The target is mRNA interferase.

Target sequence: MLRGEIRLTDLDPARPSEASKRRPAVIVSNDRANASAARLGRGVVTIVPVTSNVDRVFAFQVLLSANETGLKVDSKAQGEQIRSVSVERLGAVIGRVPAREMAQLDDALRIHLQL

Starting binder: GLSDYEMRRQFAAVQYVLMPPRPYDDDYGGDGDDDDDSPASRLFDYLYAAYLNPSAAARAREFLRRHGSDIDSANLRMLERLYALLLRFLRRRQ

Predicted complex (target, then binder):
């Protein structure tokens, strides 16, 4: 369980404005926190949901190339949908975000969180 | 300065006002992308396209010339400020 891994993640139940359903998500919490949650089999990690709707990619979102990430289709990470989830919600590894796109996601999160 | 990061911050600030983030689930037809067809949103899209690909800048200027009067004054001032920042950014990259 590493920062930048893409895992199938159960986001239900959710309210209408929240990303929902079982979908890919990028792990964005630090690896020391990730390792602790994985070892204990409980606790939280922070994720950014992914959608295949790429009609408009906002400045606080990042386009993710399918062939570089292991996603089925070109997708986007939705920085505005960042959240904490129980590690129990994390499923199978789909792939990983490469360093260049991960740097873009870091910037998108700084923009959205005003850091 | 006018780094790529700072330009992205400026575009995001306008996007939050013009096109607030919306859910993008397949279960919710008519998401925010479908609702953002206004002249202001279209000018924003042309400006963002020009940021990503400077050869597209002429389309933003032409759209503003042809359709600027269809944009309410508050949004037009905001978008014109963004356009001025973009032009400064593009000059620095030459």
């Amino acid at each position: 369980m590493l920062r930048g891994e893409i895992r199938l993640t159960d986001l239900d139940p959710a309210r209408p404005s929240e990303a929902s359903k079982r979908r890919p998500a990028v792990i964005v919490s630090n690896d020391r926190a990730n390792a602790s949650a994985a070892r204990l089999g409980r606790g939280v990690v922070t994720i950014v949901p992914v959608t295949s709707n790429v009609d408009r990619v906002f400045a606080f979102q990042v386009l993710l190339s399918a062939n570089e990430t292991g996603l089925k289709v070109d997708s986007k990470a939705q920085g505005e949908q960042i959240r904490s989830v129980s590690v129990e919600r994390l499923g199978a590894v789909i792939g990983r975000v490469p360093a260049r796109e991960m740097a873009q996601l870091d910037d998108a999160l700084r923009i959205h969180l005003q850091l | 300065g006018l780094s790529d990061y700072e330009m992205r911050r400026q575009f995001a600030a306008v996007q939050y006002v013009l096109m607030p983030p919306r859910p993008y689930d397949d279960d919710y037809g008519g998401d925010g992308d479908d609702d953002d067809d206004s002249p202001a949103s279209r000018l924003f899209d042309y400006l963002y396209a020009a940021y990503l690909n400077p050869s597209a800048a002429a389309r933003a200027r032409e759209f503003l010339r042809r359709h600027g009067s269809d944009i309410d004054s508050a949004n037009l001032r905001m978008l014109e400020r963004l356009y001025a920042l973009l032009l400064r950014f593009l000059r620095r990259r030459q």

All structures and binding effects here are predictions from computer-built interfaces, not measurements.

In which direction does mutating the binder with R9->Q + D45->R + A84->Y push predicted binding? Downward, so the starting design remains the running best. Binder D45, on the second helix, forms a salt bridge with target R56, while binder R9 only grazes the target and A84 makes no lasting contact. The variant cannot be placed reliably, but an arginine facing R56 would plausibly turn attraction into repulsion.

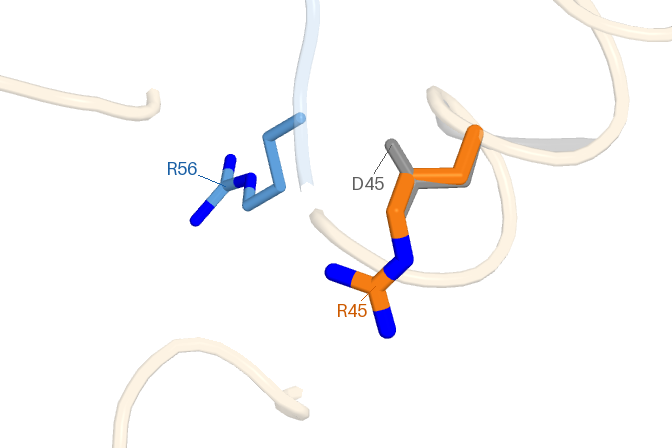
Binder D45->R beside target R56, with the old side chain gray, the new one orange and target residues blue. Throughout, dashed lines are the polar contacts of just the one model drawn; some don't hold up in repeat predictions, and the text doesn't count them.

Might the Y5->F + P23->V + G32->E variant be expected to bind more poorly? No; it should bind better, and it becomes the running best. On the binder's first helix, F5 rests against target D107, R110 and I111 as tyrosine did, suggesting that the hydroxyl is dispensable. In the binder's long loop, V23 meets target S17 more fully than proline did, while E32 finds no regular partner. Binder R8 also gains a hydrogen bond to the backbone of target Q104. No single mutation can claim the credit.

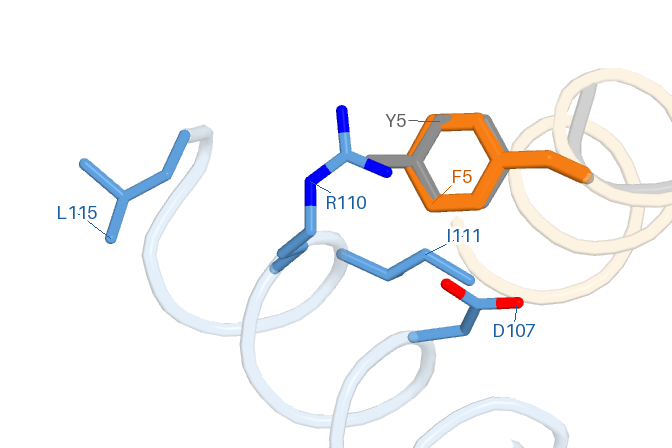
Binder Y5->F with target D107, R110, I111 and L115.

Does the F5->R + R81->A variant gain or lose predicted affinity compared with the running best? It loses a great deal and is set aside. No trustworthy bound arrangement emerges. Binder R81, on the fourth helix, has no lasting target contact, so suspicion falls on F5->R, which would put a positive charge beside target R110 and nonpolar I111.

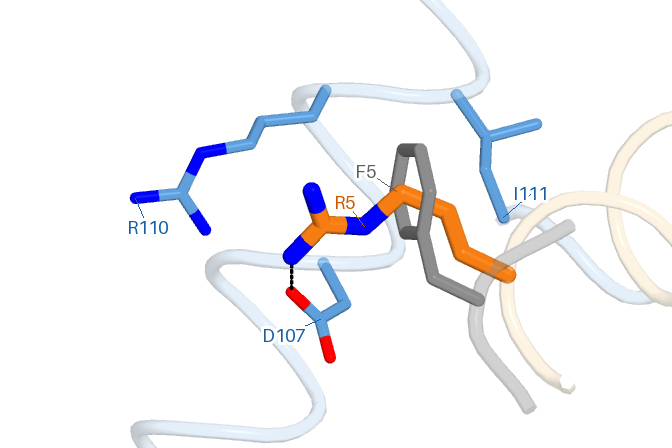
Binder F5->R with target D107, R110 and I111.

Could you say whether D27->N + D45->L tends to improve or spoil modelled binding? It seems to do neither, and the running best stands. Binder loop position 27 swaps one glancing contact for another. Binder L45 gives up the salt bridge but lies against target R56 and F58, so nonpolar contact may make up for the lost charge pair.

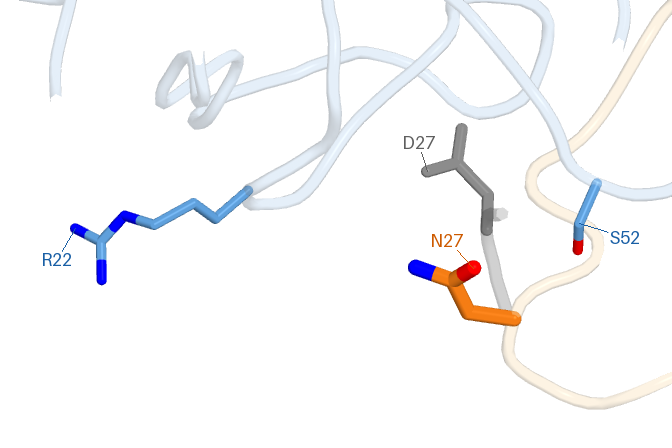
Binder D27->N with target R22 and S52, the old binder overlaid on the new pose.

Should V23->D + D45->R + A49->S leave predicted binding better or worse than the running best? Worse, so this step is dropped. Binder D23 looks productive, with a salt bridge to target R23 and hydrogen bonds to target S17 and Q78. However, binder R45 loses hold of target R56, and binder S49 adds no contact. The charge reversal at 45 may outweigh the loop's gains.

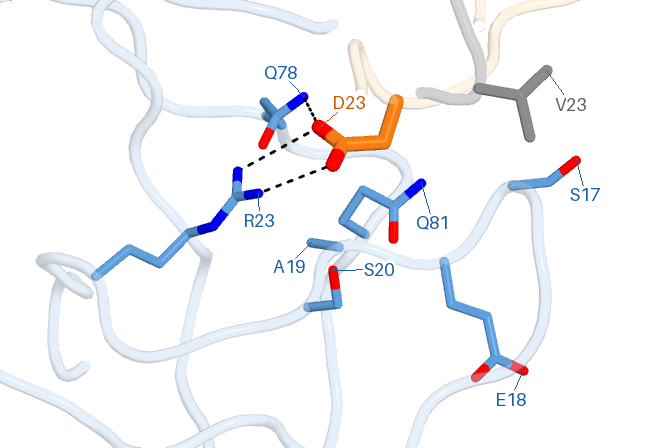
Binder V23->D with target S17, A19, R23 and Q78 among its neighbors.

Is the Y16->L + R22->D variant predicted to improve on the running best? No, it is a large setback, with no dependable placement on the target. Binder Y16, on the first helix, presses against target F60 and H112 and hydrogen-bonds to the latter. Leucine offers neither ring nor hydroxyl, a likelier cause than the change at binder R22, a loop residue without a regular partner.

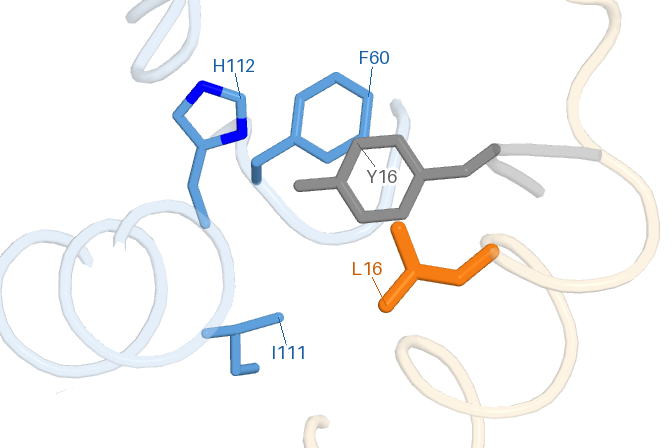
Binder Y16->L with target F60, I111 and H112.

In which direction does Q15->W + M19->E + D36->Q push computed binding? Sharply downward, leaving no credible complex. In the running best, first-helix Q15 hydrogen-bonds to the backbone of target A59, loop residue M19 covers target R56 and F58, and binder D36 pairs with that arginine. Tryptophan may be too bulky, glutamate may suit an aromatic surface poorly, and glutamine cannot form the salt bridge.

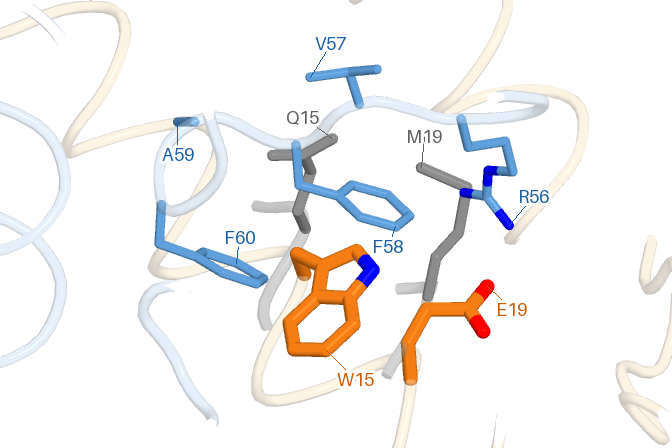
Binder Q15->W + M19->E with target R56, V57, F58, A59 and F60.

Might the D35->G + Y51->F variant be expected to bind more poorly? No; better binding is expected, and both mutations carry forward. Binder G35, in the loop, only brushes target R56, and second-helix position 51 makes no sustained contact before or after. Elsewhere, binder R8 settles against target A59, and binder R9 hydrogen-bonds to the backbone of target L115. The mutated residues' own contacts do not explain the gain.

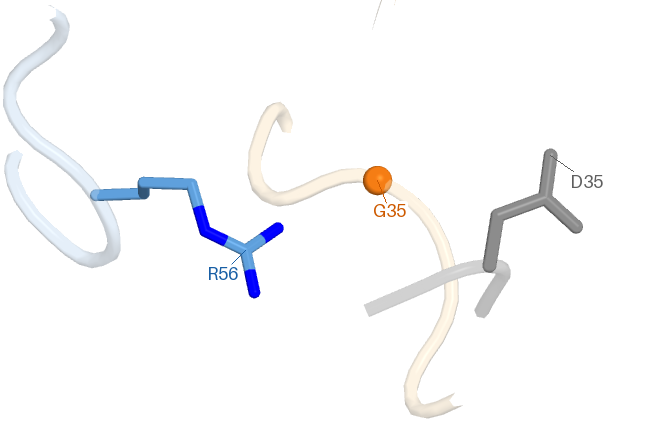
Binder D35->G with target R56, the old binder overlaid on the new pose.

Does the Q15->R + D36->E + D45->H variant gain or lose predicted affinity? It loses heavily, and its position on the target is uncertain. Binder D36 now hardly reaches target R56, so the other mutations look more consequential. Histidine removes the negative charge facing R56, and arginine may fit poorly where glutamine meets target F58 and A59.

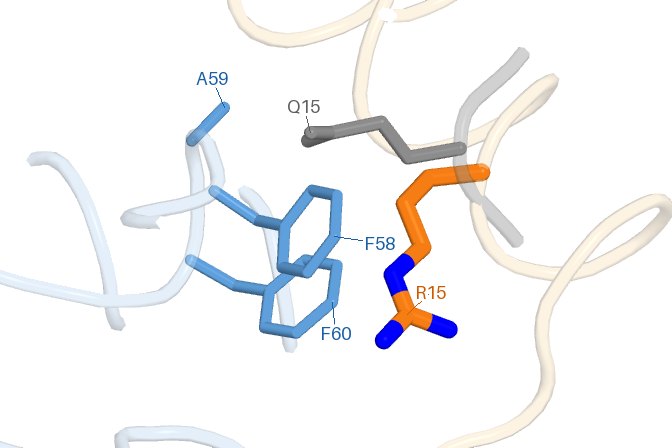
Binder Q15->R with target F58, A59 and F60.

Would you expect R8->M + F11->M to improve or spoil binding? It is predicted to spoil it badly. On the binder's first helix, R8 donates hydrogen bonds to the backbone of target A59, Q61 and Q104. Methionine still touches target A59 and I111 but cannot supply those bonds, which may explain the drop. Binder position 11 loses only a faint contact.

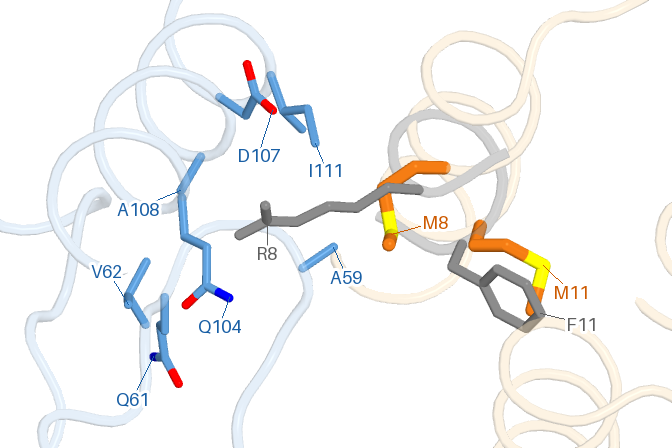
Binder R8->M + F11->M with target residues including A59, Q61, Q104 and I111.

Does S41->L + F44->M leave modelled binding better or worse than the running best? Better, and this variant takes its place. On the binder's second helix, S41 scarcely reaches target R56, whereas leucine lies against both R56 and F58, plausibly extending the nonpolar interface. Binder position 44 stays out of steady contact. The binder also shifts: its Q15 and M19 gain contact with target F60, while its R8 loses hydrogen bonds to target Q61 and Q104. The benefit therefore cannot be assigned to leucine alone.

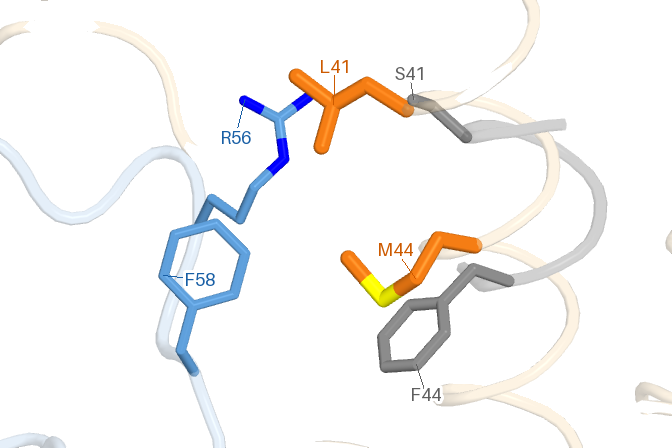
Binder S41->L + F44->M with target R56 and F58.

Is the A12->Y + D37->Y variant predicted to be an improvement? No, it falls far behind, without a convincing bound structure. Binder A12, on the first helix, sits against target F60, where tyrosine may not fit comfortably. Replacing binder D37 also removes a salt bridge from the loop to target R56.

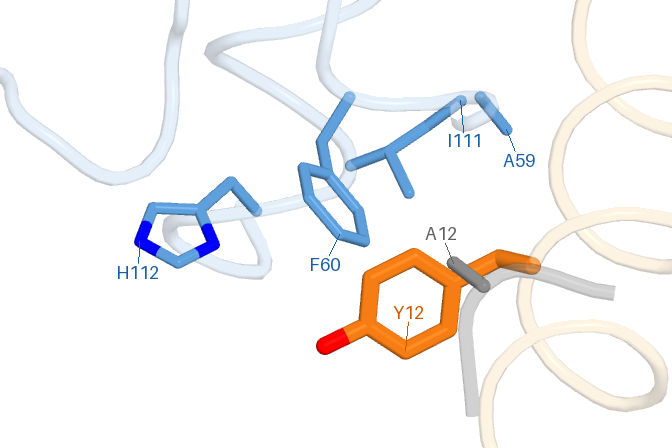
Binder A12->Y with target A59, F60, I111 and H112.

In which direction does F5->I + Y16->K push predicted binding? Steeply downward, so neither mutation is kept. Binder I5 retains target I111 but loses R110. Binder K16 still touches target F60 and hydrogen-bonds to H112, yet no longer nestles against that histidine. Broad aromatic faces may matter here, although several loop contacts also disappear.

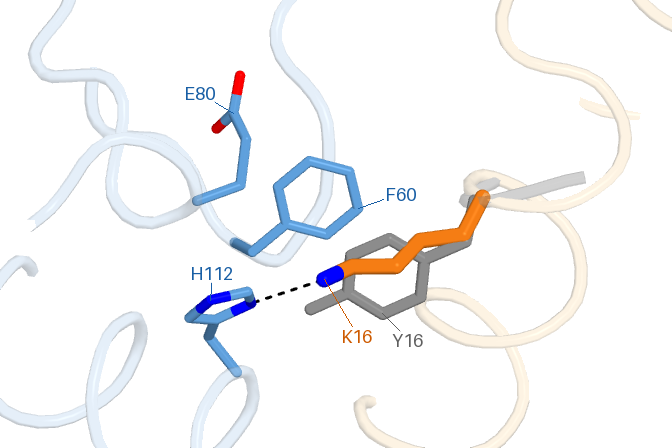
Binder Y16->K with target F60, E80 and H112.

Might the Y24->V + Y28->M variant be expected to bind more poorly? No; predicted binding is similar, and the running best stays. In the binder's loop, Y24 contacts target E18, A19, R23 and Q78, while Y28 lies across target R23, P24 and V50 and hydrogen-bonds to T51, S52 and S75. Neither replacement holds any lasting contact. The contacts do not explain this tolerance, a reminder that a well-connected residue need not be essential.

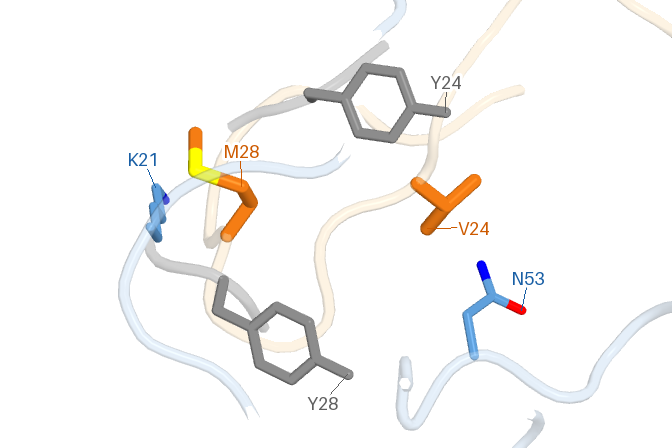
Binder Y24->V + Y28->M with target K21 and N53, the old binder overlaid on the new pose.

Does the A12->I + Q15->H + E32->R variant gain or lose computed affinity? It loses substantially and is discarded. Binder I12 touches more of the target, adding A59 and I111, H15 preserves glutamine's contacts, and position 32 still only skims target N53. Meanwhile, binder D33 loses its salt bridge to target R56. Extra bulk at 12 may disturb the fit, or the added positive charge may unsettle the loop.

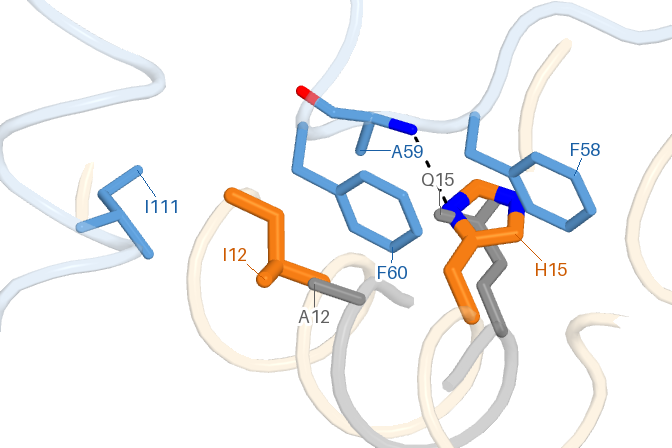
Binder Q15->H + A12->I with target F58, A59, F60 and I111.

Could you say whether A12->Y + D31->H tends to improve or spoil predicted binding? It tends to spoil it severely. Binder Y12 reaches target F60, I111 and H112, but binder Y16 loses its hold on H112, as though one tyrosine displaces the other. In the binder's loop, H31 also forfeits aspartate's salt bridge to target R23 and hydrogen bond to target T51.

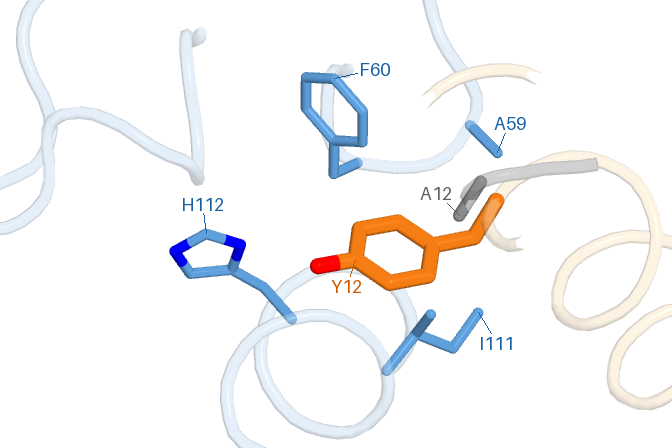
Binder A12->Y alongside target A59, F60, I111 and H112.

Does F5->I + A12->V + D33->E leave expected binding better or worse than the running best? Far worse, so the step is not kept. Binder I5 loses steady contact, and V12 meets target I111 instead of F60. Binder E33 lies near negatively charged target D55, where aspartate engaged target N53 and R56. Poorer helix packing and charge repulsion probably both contribute.

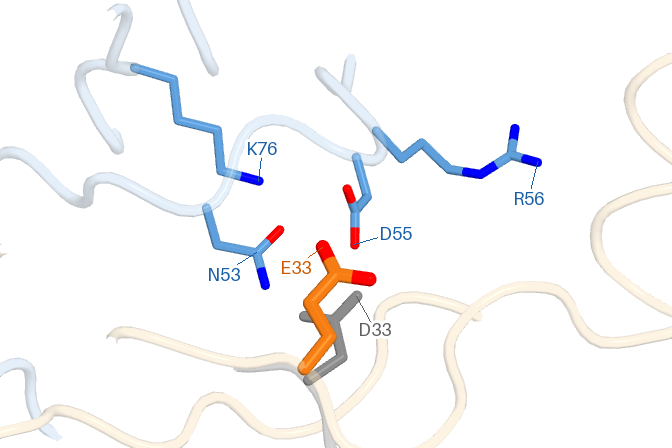
Binder D33->E with target N53, D55, R56 and K76.

The best design overall carries Y5->F + P23->V + G32->E + D35->G + S41->L + F44->M + Y51->F. Its interface is modelled with confidence, and it is predicted to bind far better than the start.

Final binder: GLSDFEMRRQFAAVQYVLMPPRVYDDDYGGDEDDGDDSPALRLMDYLYAAFLNPSAAARAREFLRRHGSDIDSANLRMLERLYALLLRFLRRRQ

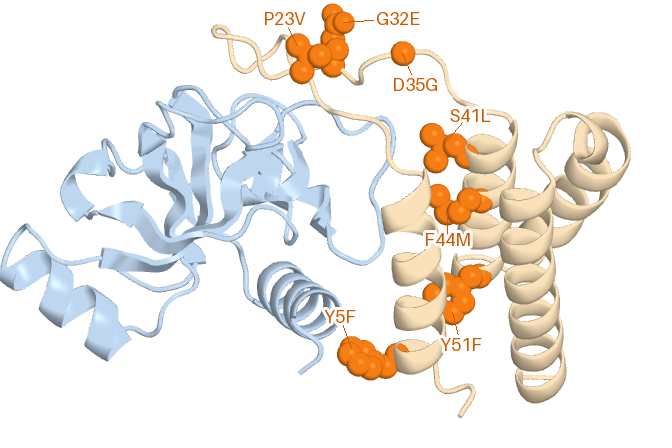
The final complex, with the target pale blue, the binder pale orange and side chains that differ from the start as orange spheres.

The predictions favor a binder whose first helix fits closely against target F58, A59, F60, I111 and H112. On that helix, they favor an aromatic ring at 5, arginine at 8, a small alanine at 12, glutamine at 15 to bond with the target backbone, and tyrosine at 16 for both packing and hydrogen bonding. Nonpolar binder M19 and L41 extend the cover over target F58, while acidic binder residues at 33, 37 and 45 surround target R56. Leucine appears tolerable at binder position 45, and the loop tyrosines at 24 and 28 appear replaceable.

Because the mutations come in groups, these preferences are inferences. Taken together, the predictions argue against enlarging binder position 12, removing the rings at 5 and 16, replacing binder R8 or Q15, and placing a positive charge opposite target R56.